Side-chain changes in a nanobody against an Hpt domain-containing protein

The site on this Hpt domain-containing protein from Acetobacteraceae poses a mixed chemical problem. Its helices and a connecting loop expose aliphatic side chains among acidic and other polar groups, so a binder has to cover hydrocarbon without stranding charges or hydrogen-bonding partners.

Target sequence: MSAIDPEIAGQLATDLPRDVFRTIVQTFEVDLARLVSEMIAAVKANDLEEYRRGAHGLAGAAGAIGARDLERAARRAMDPKDQTPPVTMIRDIGSLAQAALTELSALAREG

Starting nanobody: DVQLQASGGGSVQAGGSLRLSCVASQNLSSFIFAGWYRQVPGSQRERVALIFDEGMDIAGSVEGRFTISRDNAKNSIYLQMNNLKPEDSAVYYCRAMSGGFYWGQGTQVTVSS

A model of the two together, with the target as the first chain:
């Protein structure tokens, strides 16, 4: 199972100049780190509205780049009907984010 | 689904200018990148210019002559083409990426000697 939609990964690797692709991946990494940090802070403050707002931002970023598993996890985190504890969601999101970044970084080095 | 509508093509003499426009059906800020490609019959589409949040990338063959820009309020990207040459004649396509890859319909640019 790939962390990035294979069709998207293939087109990104072949279609973009290598430096452009690396810049896009670096921006995605910075955005993920910021959003996850905001979600963690929201959980510590017992602010579920802010936690779900961070999840909404994460779902958008993941969806745009084709990180489908990460996007699905983020959409679960933004859903107030989902009963998964936020600590568990953040751990799962962190693992999926690392898998996505690892795959994108490898593609940007090879292209 | 994202829809892209390209316009602004036409015929012009060498040395002239044209401005291409591409209107997107959704917010441009959600795109990983957008840009312009061109195609001469019998060849593959060639990347001309890209725009993304951190900057832009212009093909060497048109650097100094073409400029890409965007207007998020109008959901539009533009290609300003100056000092046109006959070798710039092609069908020009806009492209965008967000969750998938999307192409606009082509707009013909014809540059006569």
């Amino acid at each position: 199972m790939s962390a990035i939609d294979p069709e998207i990964a293939g087109q990104l690797a072949t279609d973009l100049p290598r430096d452009v692709f690396r810049t896009i991946v670096q921006t995605f990494e910075v955005d993920l780190a910021r959003l996850v940090s905001e979600m963690i802070a929201a959980v510590k403050a017992n602010d579920l509205e802010e936690y779900r707002r961070g999840a909404h931002g994460l779902a958008g970023a993941a969806g745009a780049i084709g990180a489908r598993d990460l996007e699905r996890a983020a959409r679960r985190a933004m859903d107030p009907k989902d009963q998964t504890p936020p600590v568990t969601m953040i751990r799962d999101i962190g693992s999926l984010a690392q898998a996505a970044l690892t795959e994108l970084s490898a593609l940007a080095r090879e292209g | 689904d994202v829809q892209l509508q390209a316009s602004g093509g036409g015929s012009v003499q060498a040395g002239g200018s044209l401005r291409l426009s591409c209107v997107a059906s959704q917010n441009l800020s959600s795109f990983i990148f957008a840009g312009w490609y061109r195609q001469v019959p019998g060849s593959q589409r060639e990347r001309v210019a890209l725009i993304f949040d951190e900057g832009m990338d212009i093909a060497g063959s048109v650097e100094g002559r073409f400029t890409i820009s965007r207007d998020n309020a109008k959901n539009s990207i533009y290609l300003q083409m100056n000092n046109l040459k006959p070798e710039d004649s092609a069908v020009y396509y806009c492209r965008a990426m967000s969750g998938g890859f999307y192409w606009g319909q082509g707009t013909q640019v014809t540059v006569s000697s």

All structures and binding effects described here, however plausible, are computed predictions and not measurements. Numbering is sequential along each chain and follows no antibody scheme. Target residues are labelled as such, and all others belong to the binder. Each mutant is compared with its parent, the best design up to that point.

The binder with L50->W and G99->S is predicted to underperform the parent by a wide margin. No reliable pose emerges. In the parent, L50 in CDR2 grazes target L16, P17 and V20, while the backbone of G99 in CDR3 hydrogen-bonds to target A64 and R68. Tryptophan may be too large, or serine may disturb that close backbone approach. Both changes are dropped.

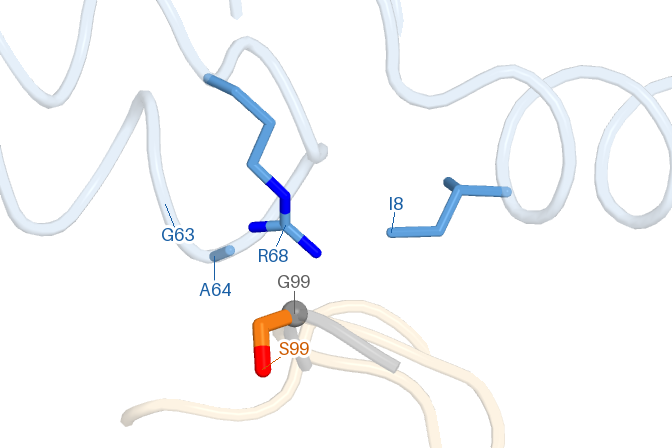
G99->S laid onto the parent's pose near target I8, G63, A64 and R68, with old side chains gray, new ones orange and target residues blue. Each close-up shows one of several predicted models, with close polar atoms joined by dashes; the text counts only contacts that most of the models share.

M97->F and F101->T, both in CDR3, likely make a tighter binder than the parent. M97 lies against target I8, L12 and I65, and F101 against target I8, Q11 and L12. In the mutant, F97 covers the latter patch and T101 hydrogen-bonds to target Q11. R95 gives up its own bond to that glutamine and settles against target D15, its salt-bridge partner. The pair appears to divide the work, with a ring for the hydrocarbon and a hydroxyl for the amide. This mutant becomes the parent.

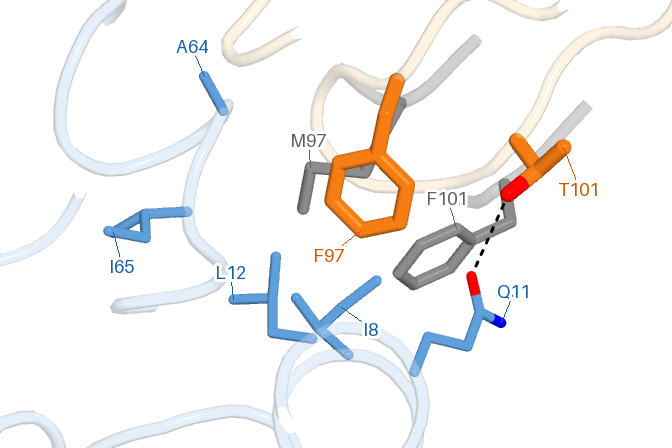
M97->F and F101->T with target I8, Q11, L12, A64 and I65.

F33->Y with S98->A is expected to weaken binding. In CDR1, tyrosine meets target L16 and I24 just as phenylalanine does, and position 98 in CDR3 still only brushes target A64. The contacts do not explain the loss, although an added hydroxyl could be costly among aliphatic neighbors. The parent is retained.

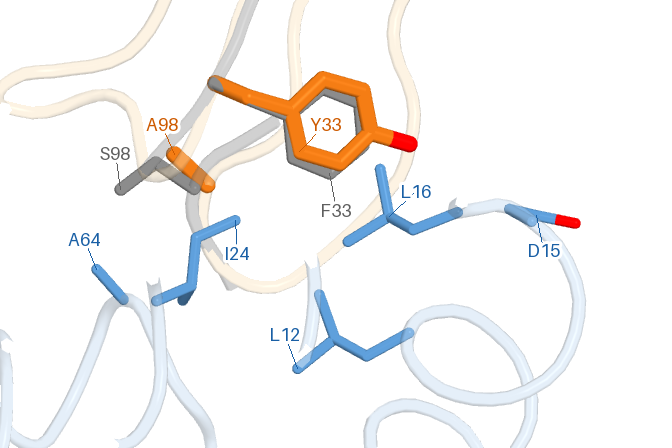
F33->Y and S98->A with target L12, D15, L16, I24 and A64.

The binder with S98->M and G99->T falls far below the parent in predicted binding. It has no dependable pose, whereas the parent holds S98 near target A64 and bonds the G99 backbone to it. A branched threonine may be unable to adopt the glycine's conformation, though methionine could also contribute. Neither is kept.

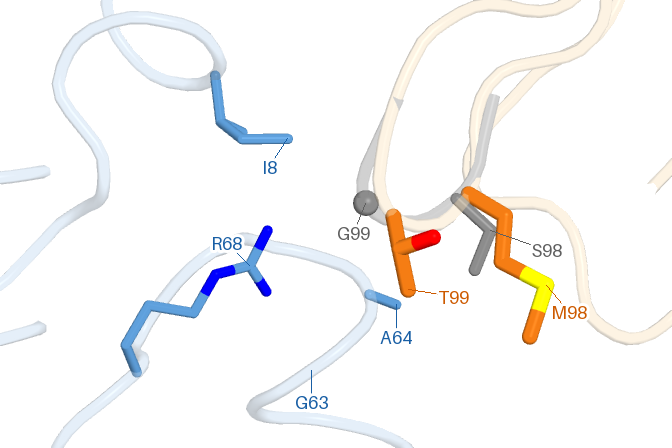
G99->T and S98->M with target I8, G63, A64 and R68.

F52->S and S98->V likely give a much looser binder. The CDR2 ring of F52 covers target V20 and T23, but serine makes no lasting contact, and nearby D57 slips from target V20 to P17. V98 rests more fully on target A64 than serine does. Lost nonpolar coverage at position 52 is the likelier cause, and the parent stands.

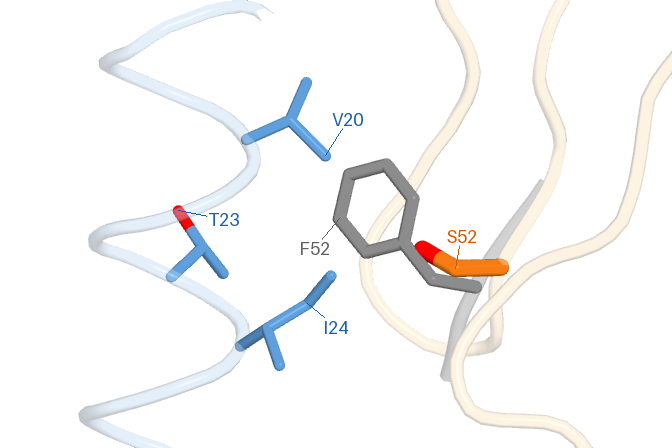
F52->S with target V20, T23 and I24.

I32->E with D57->S is expected to weaken binding sharply. I32 in CDR1 sits among target I24, A64 and I65, which glutamate scarcely reaches and which offer its charge no partner. S57 removes a repulsion from target D19 but keeps only glancing contact with target P17 and V20. Any electrostatic relief seems outweighed by lost packing, and the mutant is discarded.

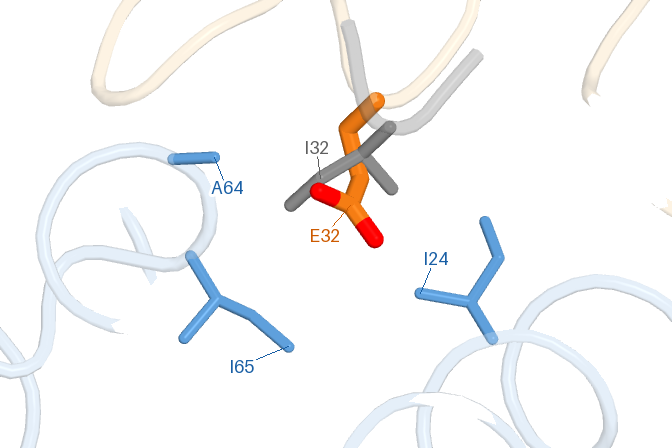
I32->E with target I24, A64 and I65.

The binder with F52->H and G99->R is modelled to underperform the parent greatly. The more polar histidine keeps target V20 but loses T23. Arginine forfeits the backbone bond to target A64 and lands near the like charge of target R34. The whole pose shifts, drawing I32 off target A64 and I65. Either change could be responsible, and both are dropped.

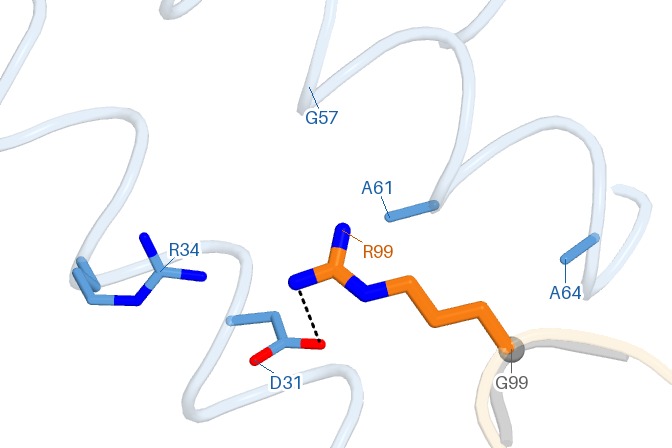
G99->R, with the parent laid onto the new pose, near target D31, R34, G57, A61 and A64.

F33->L and F97->A likely leave the binder far looser than the parent. L33 retains target L16 but not I24, and A97 only grazes target L12 where the ring spans target I8, Q11 and L12. I32 also leaves target I24 and I65, and framework R47 loses its hydrogen bond to the backbone of target D15. Smaller side chains apparently underfill this surface, so both rings stay.

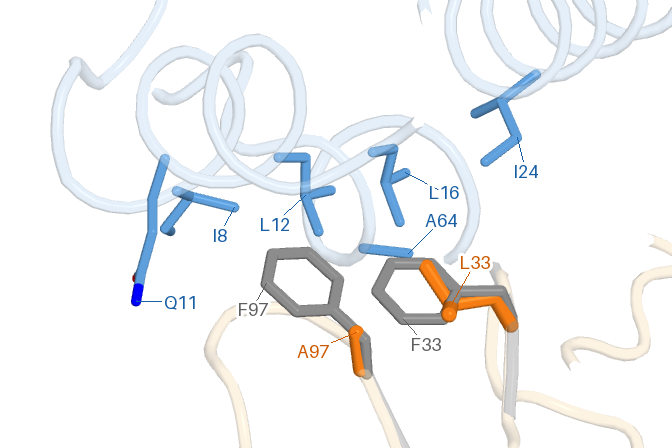
F33->L and F97->A with target I8, Q11, L12, L16, I24 and A64.

I32->Y with I58->Y is expected to weaken binding severely. Y32 keeps the isoleucine's partners, reaches target F28 and hydrogen-bonds to the backbone of target A61, while position 58 in CDR2 stays clear of the target. R47, however, loses its bond to target D15. The added contacts do not account for the result; the ring may wedge the surfaces apart, or Y58 may disturb its own loop. The parent is unchanged.

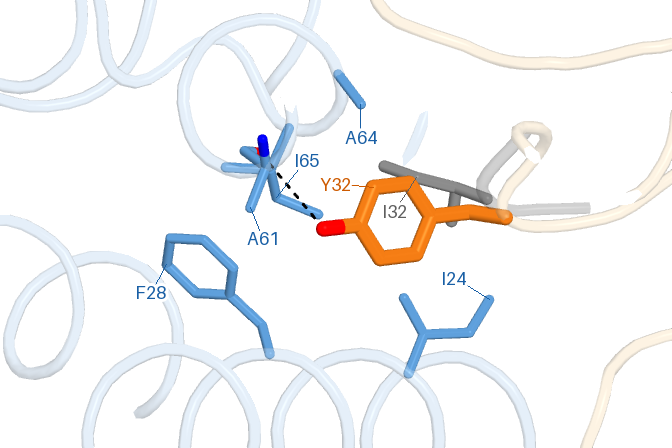
I32->Y with target I24, F28, A61, A64 and I65.

The binder with L50->P and R95->I trails the parent badly in predicted binding. No credible pose is found. Isoleucine cannot replace the salt bridge from R95 to target D15, and proline may distort the backbone where L50 skirts target L16 and P17. Neither change is carried forward.

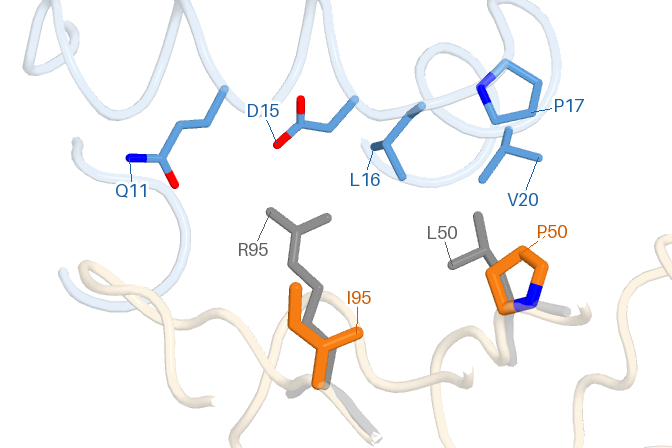
R95->I and L50->P laid onto the parent's pose near target Q11, D15, L16, P17 and V20.

F33->Y and G99->W likely make the binder much looser. The pose moves, and W99 trades the backbone bond to target A64 for broad contact with target I24, T27, F28, A61, A64 and I65, plus a hydrogen bond to target D31. Y33 adds target V20, but I32 is displaced from target A64 and I65. The loss exceeds that of the earlier Y33 mutant, suggesting that tryptophan gains its contacts at the expense of the overall fit. The parent is kept.

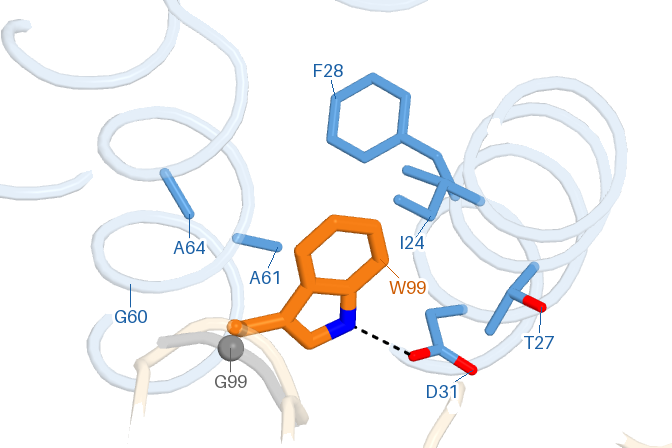
G99->W, with the parent laid onto the new pose, near target I24, T27, F28, D31, G60, A61 and A64.

D57->Y with S98->V is expected to leave binding about as it is. Tyrosine removes the charge near target D19 and exchanges contact with target V20 for P17, while valine again rests on target A64. Both positions seem tolerant, unless their effects cancel, which supports blaming F52->S for the earlier V98 result. Neither change is adopted.

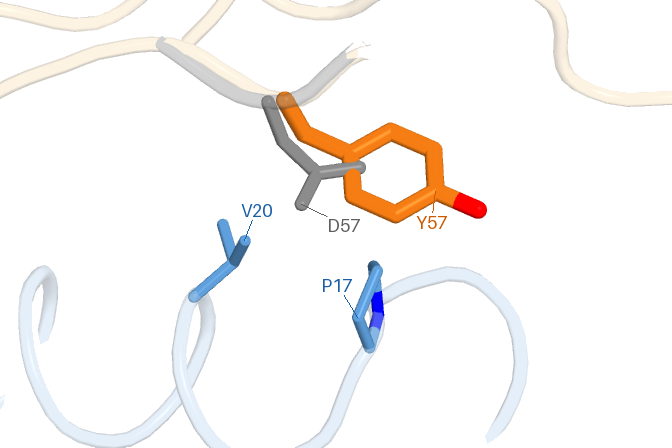
D57->Y with target P17 and V20.

The binder with F33->V and T101->Q is predicted to underperform the parent substantially. V33 leaves target L16 and I24 for V20, and Q101 lies against target L12 without the threonine's hydrogen bond to target Q11. The pose shifts, again taking I32 off target A64 and I65. Losing the ring, the bond or both may unseat the binder, and the mutant is set aside.

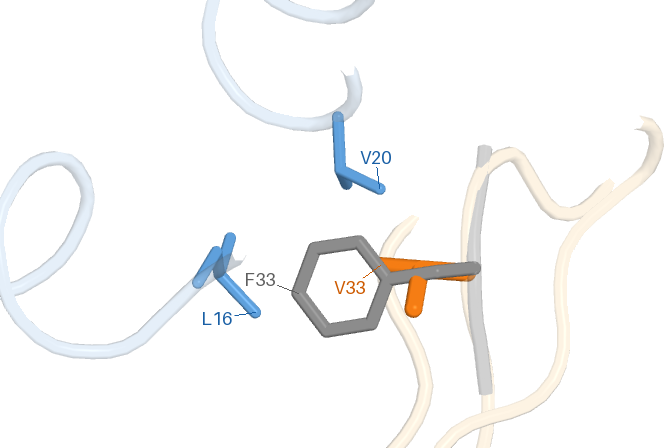
F33->V, with the parent laid onto the new pose, near target L16 and V20.

R95->G and G99->S likely produce a far looser binder. The model gives no trustworthy pose. Glycine removes the salt bridge to target D15, and serine alters the residue whose backbone bonds to target A64. Both positions figure in earlier losses, so their shares cannot be separated, and the parent remains.

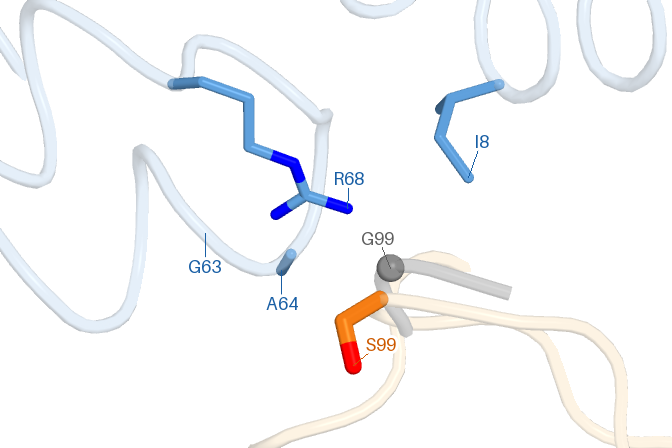
G99->S laid onto the parent's pose near target I8, G63, A64 and R68.

I32->V with E54->N is expected to improve binding. Valine keeps target I24 and A64 while releasing I65. In CDR2, E54 lies along target T23 and T27, whereas the shorter, neutral asparagine hydrogen-bonds to target T27. F52 now also reaches target I24. Trimming these side chains may let the ring seat more closely, though neither change is tested alone. This mutant becomes the parent.

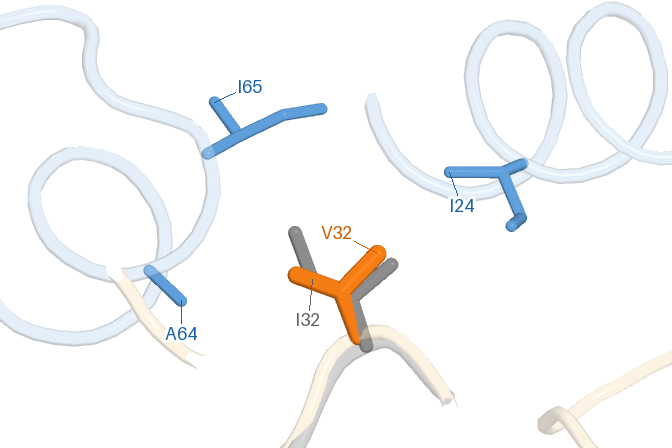
I32->V with target I24, A64 and I65.

The binder with N54->Y and G100->F is predicted to underperform the parent. Y54 leans on target T27 without the asparagine's hydrogen bond. In CDR3, G100 brushes target I8, but phenylalanine finds no steady partner, and F97 loses touch with target Q11. The added bulk seems to cost a polar bond and unsettle the loop. Both changes are dropped.

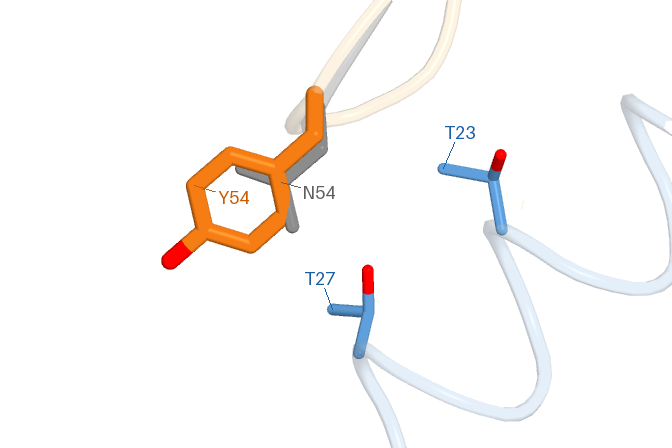
N54->Y with target T23 and T27.

The best design overall carries I32->V, E54->N, M97->F and F101->T. It is predicted to bind far better than the starting nanobody, and its interface is modelled with confidence.

Final nanobody: DVQLQASGGGSVQAGGSLRLSCVASQNLSSFVFAGWYRQVPGSQRERVALIFDNGMDIAGSVEGRFTISRDNAKNSIYLQMNNLKPEDSAVYYCRAFSGGTYWGQGTQVTVSS

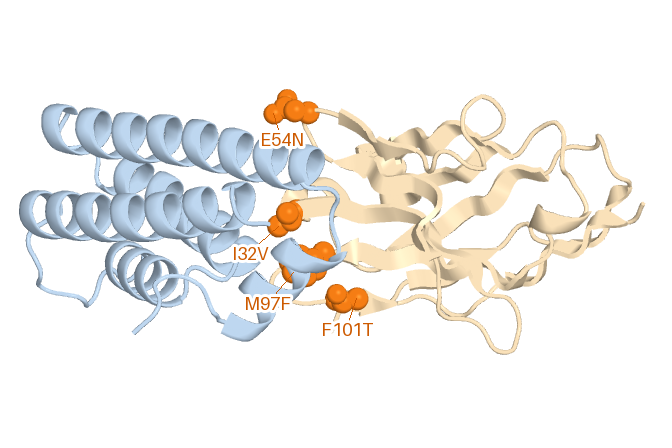
The final complex, with the target pale blue, the binder pale orange and side chains that differ from the start as orange spheres.

Although every mutant pairs two changes, the predictions consistently favor close-fitting nonpolar coverage. Phenylalanine suits position 33 against target L16 and I24, position 52 against target V20, T23 and I24, and position 97 against target I8, Q11 and L12. Position 32 does best with a compact aliphatic side chain beside target I24 and A64.

The favored polar partners are R95 and R47 for target D15, and small neutral groups, N54 and T101, for target T27 and Q11. Position 99 is best left as glycine, with its backbone bonded to target A64. Positions 57 and 98 appear more forgiving, and the final design still leaves D57 and D53 near the like charges of target D19 and D31. The predictions argue against shrinking the rings or making them polar, placing charge or bulk at 32, removing R95, or adding any of the tested side chains at 99, even one that touches more of the target.